# Antibody Fv designs against a DUF433 domain-containing protein

The target was a bacterial DUF433 domain-containing protein: MLDKRITIDPSICHGKPCIRGLRYPIEDILEWLASGMSIEEILADYEDLERADILASLDYAARLAQIKRVDRLVS

The starting Fv, with heavy (HC) and light (LC) chains each numbered sequentially: VH: EVQLVQSGAEVKKPGASVKVSCKASGYTFTSHSMHWVRQAPGQGLEWIGYIRLLSGETTYARKFQGRVTMTADTSTSTVYMELSSLRSEDTAVYYCARKLSRDVNAFDYWGQGTLVTVSS VL: DVQVTQSPSSLSASVGDRVTITCRSSQSVYRPRRGNYLSWYLHKPGKAPQLLIYEASNRASGVPDRFSGSGSGTDFTLTISSLQPEDFATYYCQQTKKPPWTFGQGTKVEIK

Backbone model:
């Protein structure tokens, strides 16, 4: 399962969601993709990441994007 | 101390296959991807593809897709490249080269090269 | 695919000369915060290629100070400040931003 690849450990990267207990925060992987890196470019750069790790990061972001918009009363 | 030692020269007929080995020593084998590069006579260097040694995943240049297979044996720290359906234009010296480190995309150590000659 | 073109294809020089080789990529090989994905190699007949410069300007371990790299984006230069007898070789640049990790066609440096 893709979400089994995401770990949250207070001792690793200040408790940020990371890949498989490695020092790869999900936010860094997402930033690489947002900067225009393809999955193939990321995998060529980082030997200890797997394609499923990149997909797990995208799935995590997709689930976060499902947060319903909450209209607030400003005044 | 890092060494990449390749198998010896090969002579093949068109249509055959060749499998070149590259034995690594002096470092943690699975921490560096292994790339293959060739040089045909009178030509420049040509990148063939690579294998990620933790996962076994491979990526090949489109030109070689369908004819090349890269594998590894972690128990012997050896990478293999097999090229099938050989043609005369596949005559070249084939090198294995390791990637320097994560996020540094350069080849710091190379094998000595393996001459593959394809002749009728 | 990213194409990489070197200039010149060959040159003749004397020991002690300053030699400049250029490399141009068809697309930028720069990424913010990561730098330039460009390397330079030296290749002599019968020997394996040798890494000289990585990330456009960093000398690899054991490479003499006379070798330097510069440039960014699409235009890069390898400079040999004072050519030595052992520097007669073919030089290749390589982009490694996007697979396939393409090489330039090579620049042969010959002694006069």
């Amino acid at each position: 399962m893709l979400d089994k690849r995401i770990t949250i450990d207070p001792s690793i990267c200040h408790g940020k969601p990371c890949i498989r207990g490695l020092r790869y925060p999900i936010e860094d992987i997402l930033e690489w993709l947002a900067s225009g890196m393809s999955i193939e470019e990321i995998l060529a750069d980082y030997e200890d990441l797997e394609r499923a790790d990149i997909l797990a990061s995208l799935d995590y972001a997709a689930r976060l994007a499902q947060i319903k918009r909450v209209d607030r009363l400003v005044s | 101390e890092v060494q990449l030692v390749q198998s010896g020269a090969e002579v093949k007929k068109p249509g055959a296959s060749v499998k070149v080995s590259c034995k690594a020593s002096g470092y943690t084998f699975t921490s560096h991807s292994m790339h293959w590069v060739r040089q045909a006579p009178g030509q420049g260097l040509e990148w063939i593809g690579y294998i990620r040694l933790l996962s076994g995943e491979t990526t090949y240049a489109r030109k070689f897709q369908g004819r090349v297979t890269m594998t590894a044996d972690t128990s012997t720290s050896t990478v293999y490249m097999e090229l099938s359906s050989l043609r005369s234009e596949d005559t070249a010296v084939y090198y294995c080269a390791r990637k320097l480190s994560r996020d540094v995309n350069a080849f710091d150590y190379w094998g000595q090269g393996t001459l593959v000659t394809v002749s009728s | 695919d990213v194409q990489v073109t070197q200039s010149p294809s060959s040159l003749s020089a004397s020991v002690g000369d300053r030699v400049t080789i250029t490399c141009r990529s068809s697309q930028s090989v720069y990424r913010p915060r990561r730098g330039n994905y460009l390397s330079w190699y030296l290749h002599k007949p019968g020997k394996a290629p040798q890494l000289l410069i990585y990330e456009a300007s960093n000398r690899a371990s054991g490479v003499p100070d006379r070798f330097s790299g510069s440039g960014s984006g699409t235009d890069f230069t390898l400079t040999i400040s004072s050519l030595q007898p052992e520097d007669f070789a073919t030089y290749y640049c390589q982009q490694t931003k996007k697979p396939p990790w393409t090489f330039g066609q090579g620049t042969k440096v010959e002694i006069k």

All structures and binding changes were computed predictions, and none was checked by measurement.

1. R to K at HC position 102, together with P to L at LC position 99, was predicted to strengthen binding. In CDR-H3, the arginine had reached target Y24 and Y46, whereas the lysine formed a salt bridge with target D48 and a backbone hydrogen bond with target E47. In CDR-L3, the leucine kept proline's contact with target E41 and added E40. Elsewhere, HC S33 gained hydrogen bonds to target E47 and HC E57 paired with target R51, although some CDR-H2 contacts were lost. Neither substitution could be credited alone, and this design became the template.

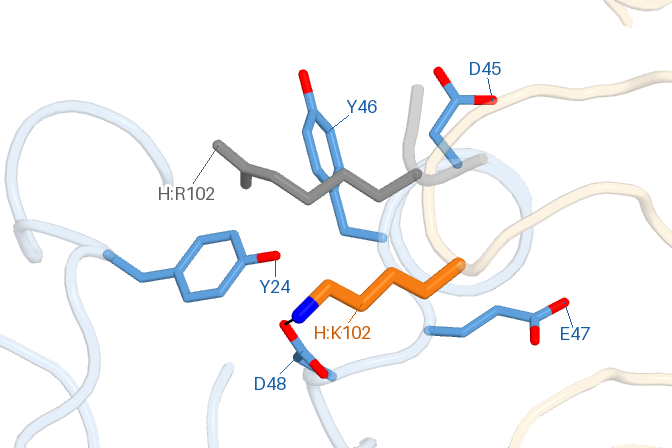
R to K at HC position 102 near target Y24, Y46, E47 and D48, with the old side chain gray, the new one orange and target residues blue. In every panel, a dashed line is a polar contact in that particular model; the text goes by what most predictions agree on, which may be fewer bonds.

2. R to D at HC position 52 and E to D at HC position 57 were predicted to weaken binding greatly, so the template was kept. In CDR-H2, R52 had donated hydrogen bonds to the backbone of target L43, E47 and L49, while HC E57 paired with target R51. The new complex could not be modelled reliably. Aspartate cannot replace arginine's donors, and its charge probably suited this acidic patch poorly.

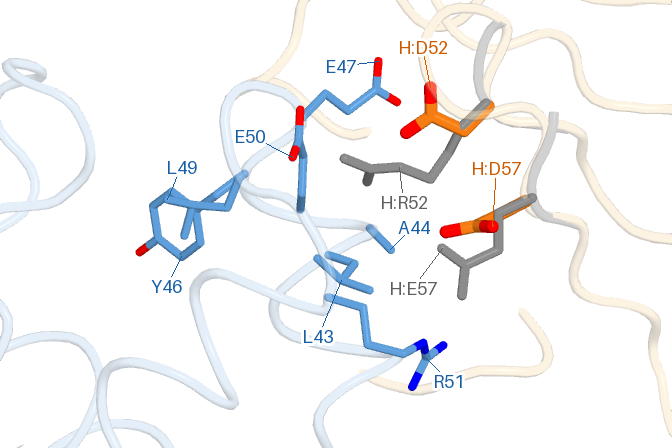
R to D at HC position 52 and E to D at HC position 57, overlaid on the template's pose near target L43, E47, L49 and R51.

3. With K to T at HC position 99 and R to P at LC position 34, binding was predicted to weaken sharply. HC K99 had bonded to the backbone of target A44 and paired with target E47, and LC R34 had hydrogen-bonded to target Y46. No dependable structure emerged, but a short, neutral threonine would forfeit the salt bridge, and proline might have distorted CDR-L1.

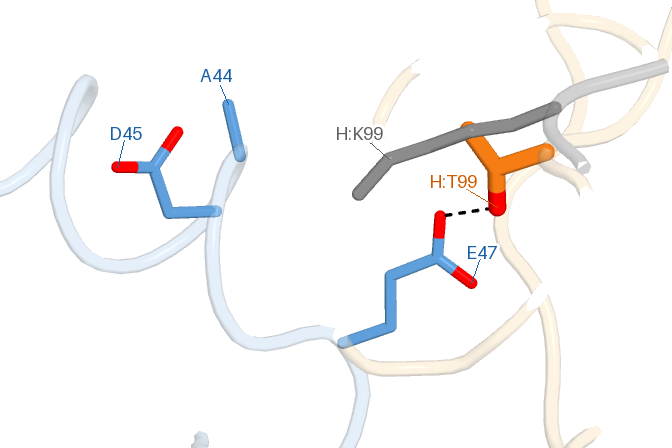
K to T at HC position 99, beside target A44, D45 and E47.

4. Substituting R to Y at HC position 52 and Y to I at LC position 37 was predicted to weaken binding severely. The Fv's placement was uncertain. Tyrosine probably could not reproduce the hydrogen bonds that arginine spread along the target backbone. Isoleucine also lacked the hydroxyl through which LC Y37 had bonded to target D45, though the cost of that loss was not isolated.

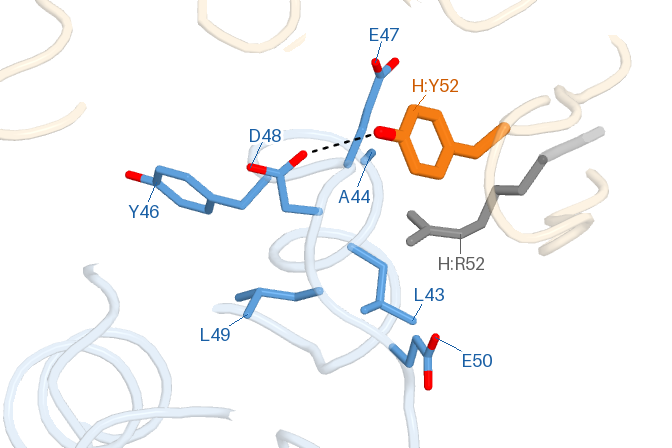
R to Y at HC position 52, among target residues including L43, E47 and L49.

5. R to F at HC position 52, combined with K to R at HC position 102, gave much weaker predicted binding and no trustworthy complex. The phenylalanine side chain had no donors for the backbone of target L43, E47 and L49. Arginine at HC position 102 had been compatible with an interface in the starting design, so losing HC R52 seemed the likelier cause.

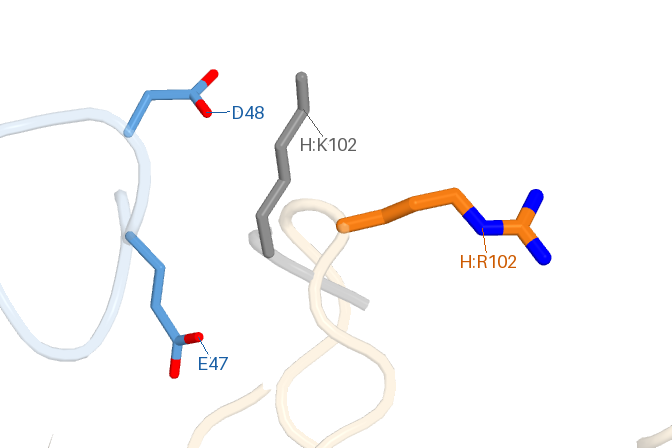
K to R at HC position 102, overlaid on the template's pose beside target E47 and D48.

6. N to F at HC position 105 and Y to E at LC position 37 were predicted to weaken binding by a wide margin. Both original residues had hydrogen-bonded to target D45. The new arrangement was unresolved, but placing a bulky nonpolar ring and another negative charge beside that carboxylate was plausibly unfavorable.

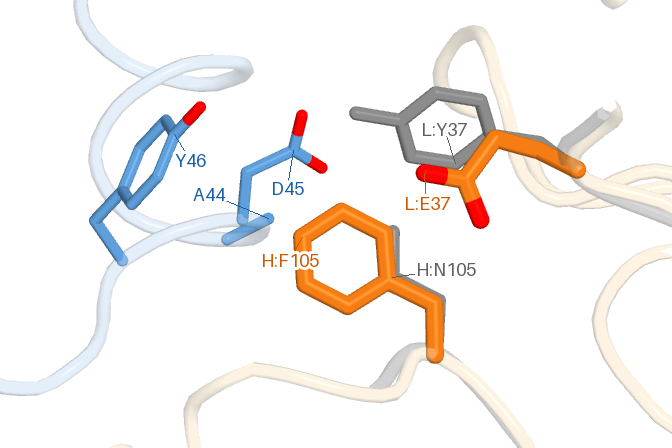
N to F at HC position 105 and Y to E at LC position 37, superimposed on the template's pose near target A44, D45 and Y46.

7. The design with K to Y at HC position 99 and K to R at LC position 98 was predicted to weaken binding. The tyrosine touched target A44 and hydrogen-bonded to target D45, but the salt bridge to target E47 disappeared, as did the backbone bond from HC K102. LC R98 preserved the salt bridge to target E41. New contacts from HC Y50, T59 and S101 apparently did not make up for the losses at target E47.

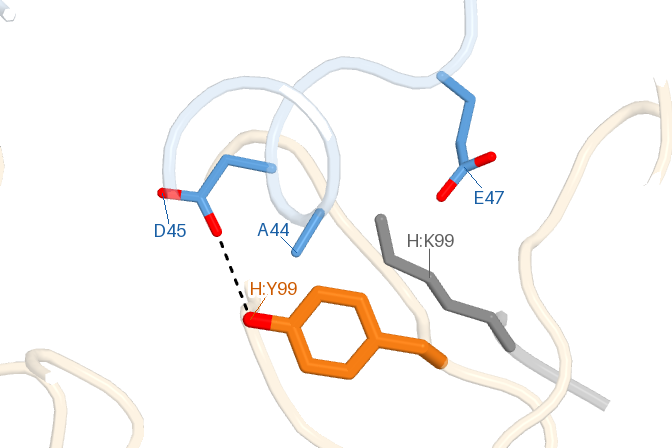
K to Y at HC position 99, with target A44, D45 and E47.

8. After S to R at HC position 33 and E to Q at HC position 57, binding was predicted to weaken. In CDR-H1, arginine exchanged serine's hydrogen bonds to target E47 for a salt bridge and bonded to the backbone of target A44. Meanwhile HC K99 and K102 lost their bonds to the target backbone, suggesting that the larger residue competed with them. The neutral glutamine also gave up the salt bridge to target R51, so either substitution could have contributed.

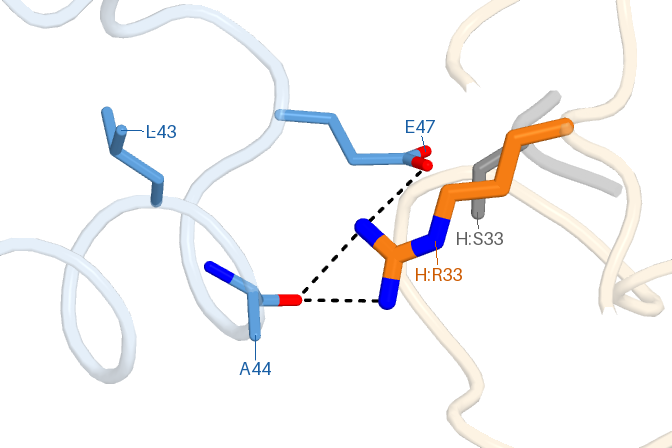
S to R at HC position 33, near target L43, A44 and E47.

9. D to N at HC position 103 and R to E at LC position 34 were predicted to leave binding about the same. HC D103 had only grazed target D45, while the asparagine made a backbone hydrogen bond with it and rested against target Y46. LC position 34 left target Y46 for a hydrogen bond to target W32. Gains and losses here and elsewhere seemed to cancel, and neither substitution was carried forward.

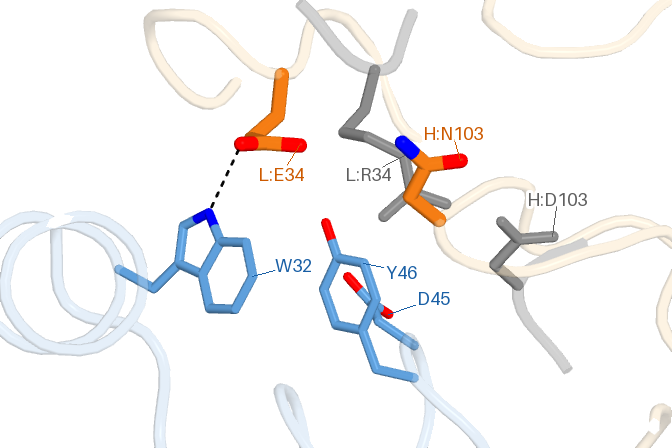
R to E at LC position 34 and D to N at HC position 103, with target W32, D45 and Y46.

10. Pairing S to R at HC position 33 with K to P at HC position 102 was predicted to weaken binding greatly. No convincing binding mode was found. HC S33 and K102 had both hydrogen-bonded to target E47, and the lysine had also paired with target D48. Proline offered neither a charge nor a backbone NH, which may have compounded any crowding from the arginine.

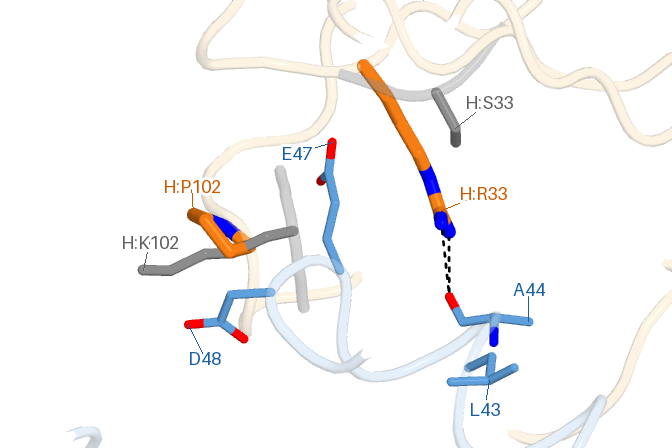
K to P at HC position 102 and S to R at HC position 33, near target L43, A44, E47 and D48.

11. Y to R at HC position 50 and K to R at HC position 99 brought a large drop in predicted binding. Both original residues had contacted target A44, and the lysine had paired with target E47. Two bulky, charged guanidinium groups may have fitted poorly around that small alanine, although the model was too uncertain to show this.

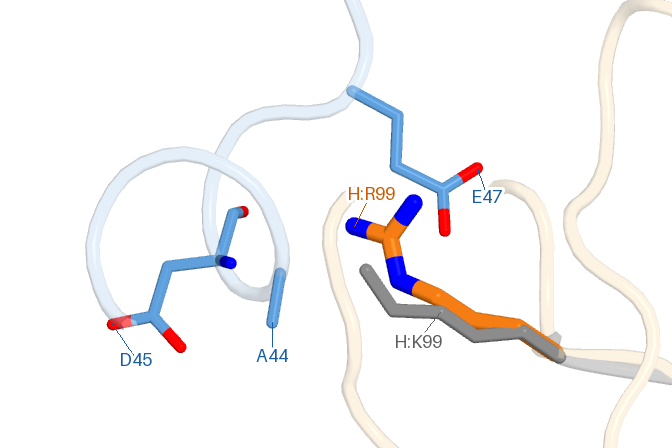
K to R at HC position 99, placed on the template's pose beside target A44, D45 and E47.

12. L to K at HC position 54 and K to R at LC position 98 were predicted to strengthen binding, and this design became the template. Neither residue at HC position 54 touched the target consistently, and LC R98 paired with target E41 as lysine had. Direct contacts therefore did not explain the gain. Added positive charge near an acidic surface may have helped, as may new hydrogen bonds from HC Y50 and K99 to the backbone of target A44 and D45, respectively.

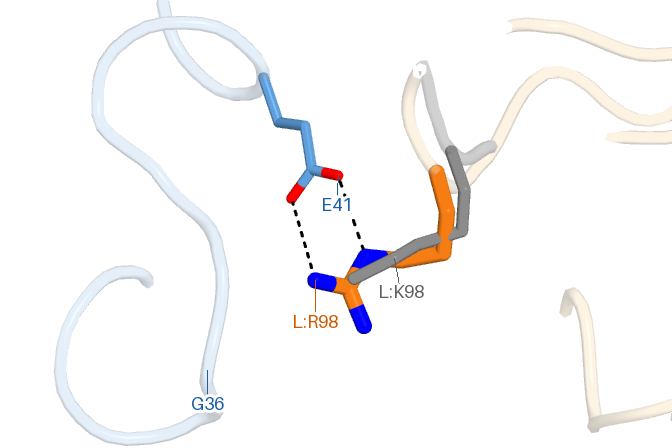
K to R at LC position 98, beside target G36 and E41.

13. With K to V at HC position 102 and R to F at LC position 34, binding was predicted to weaken drastically, and the Fv could not be positioned with confidence. Valine could not keep lysine's salt bridge to target D48, nor phenylalanine arginine's hydrogen bond to target Y46. Since design 9 had tolerated replacing LC R34, the lysine was perhaps the greater loss.

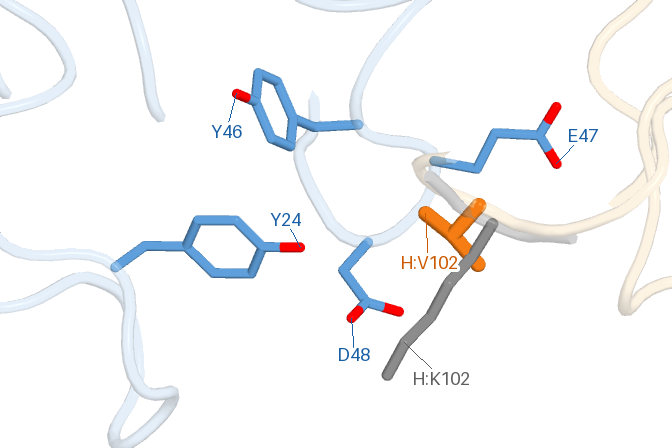
K to V at HC position 102, overlaid on the template's pose near target Y24, Y46, E47 and D48.

14. T to G at HC position 59 and N to Y at HC position 105 were predicted to weaken binding severely. HC T59 had made no lasting target contact, whereas HC N105 had sat against target D45 and hydrogen-bonded to it. Without a reliable structure the cause stayed open: tyrosine was possibly too large for that space, and glycine might have loosened CDR-H2.

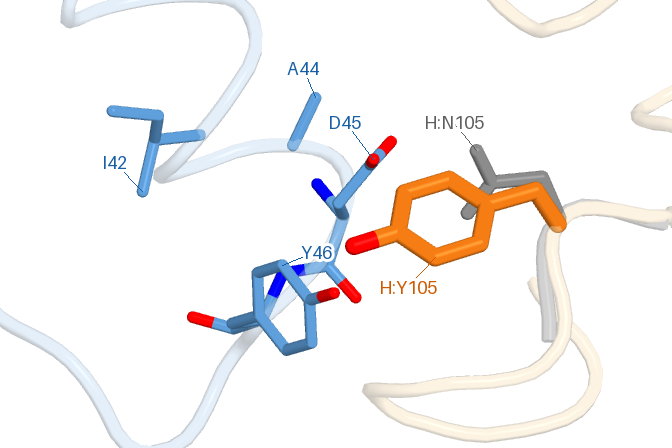
N to Y at HC position 105, superimposed on the template's pose near target I42, A44, D45 and Y46.

15. Combining K to R at HC position 99 with N to F at HC position 105 was predicted to weaken binding sharply. The arginine retained lysine's bonds to the backbone of target A44 and D45 and its salt bridge with target E47. Phenylalanine still touched target D45 but no longer hydrogen-bonded to it, and HC K102 lost its backbone bond to target E47. This pointed toward the phenylalanine, without excluding a cost from arginine's bulk.

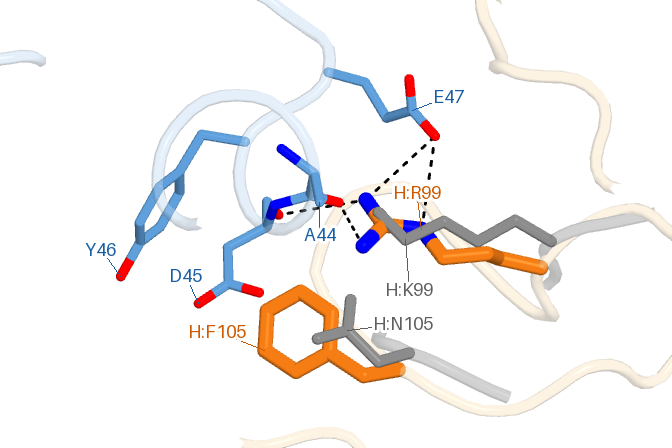
K to R at HC position 99 and N to F at HC position 105, with target A44, D45, Y46 and E47.

16. Y to F at HC position 50 and Y to N at LC position 37 were predicted to strengthen binding, and both were kept. Phenylalanine stayed against target A44 without tyrosine's hydrogen bond, while LC position 37 lost its contact with target D45. Those losses did not explain the improvement, which may have come from the interface resettling. HC E57 now lay against target R51, HC T59 reached target E40, and LC R34 shifted its packing from target Y46 to D45.

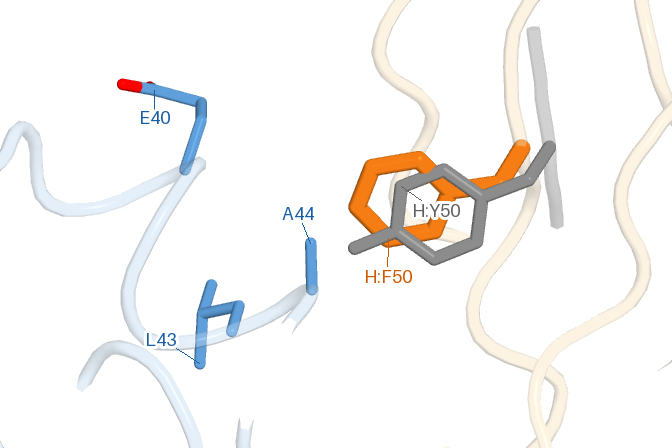
Y to F at HC position 50, near target E40, L43 and A44.

Design 16 was the best overall and was predicted to bind far more strongly than the start. It carried the substitutions from designs 1, 12 and 16, giving HC F50, K54 and K102 and LC N37, R98 and L99.

Final sequence: VH: EVQLVQSGAEVKKPGASVKVSCKASGYTFTSHSMHWVRQAPGQGLEWIGFIRLKSGETTYARKFQGRVTMTADTSTSTVYMELSSLRSEDTAVYYCARKLSKDVNAFDYWGQGTLVTVSS VL: DVQVTQSPSSLSASVGDRVTITCRSSQSVYRPRRGNNLSWYLHKPGKAPQLLIYEASNRASGVPDRFSGSGSGTDFTLTISSLQPEDFATYYCQQTKRLPWTFGQGTKVEIK

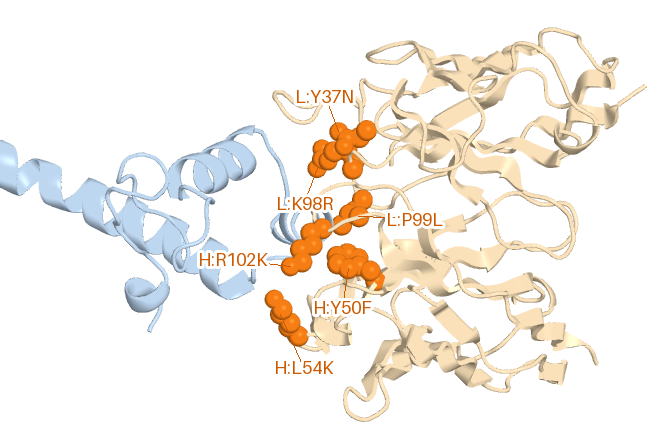
The whole final complex, with the target pale blue, the Fv pale orange and side chains that differ from the start as orange spheres.

The predictions favored a binder that met the target's acidic helix and adjoining loop with well-placed positive charges and hydrogen-bond donors. The core appeared to be arginine at HC position 52 for the backbone of target L43, E47 and L49, lysines at HC positions 99 and 102 for target E47 and D48, and a compact asparagine at HC position 105 for target D45. Around these, the favored design had a small polar HC S33 at target E47, an acidic HC E57 opposite target R51 and a basic LC R98 at target E41. Nonpolar packing came from HC F50 and LC W101 at target A44, and from LC L99 along target E40 and E41.

The predictions disfavored designs that replaced HC R52 or either core lysine, even with arginine, put an aromatic ring at HC position 105, or put arginine at HC position 33 or 50. Extra positive charge was thus not enough, and the hydroxyls of HC Y50 and LC Y37 were dispensable. Because every design changed two residues, these preferences for single positions remained inferences.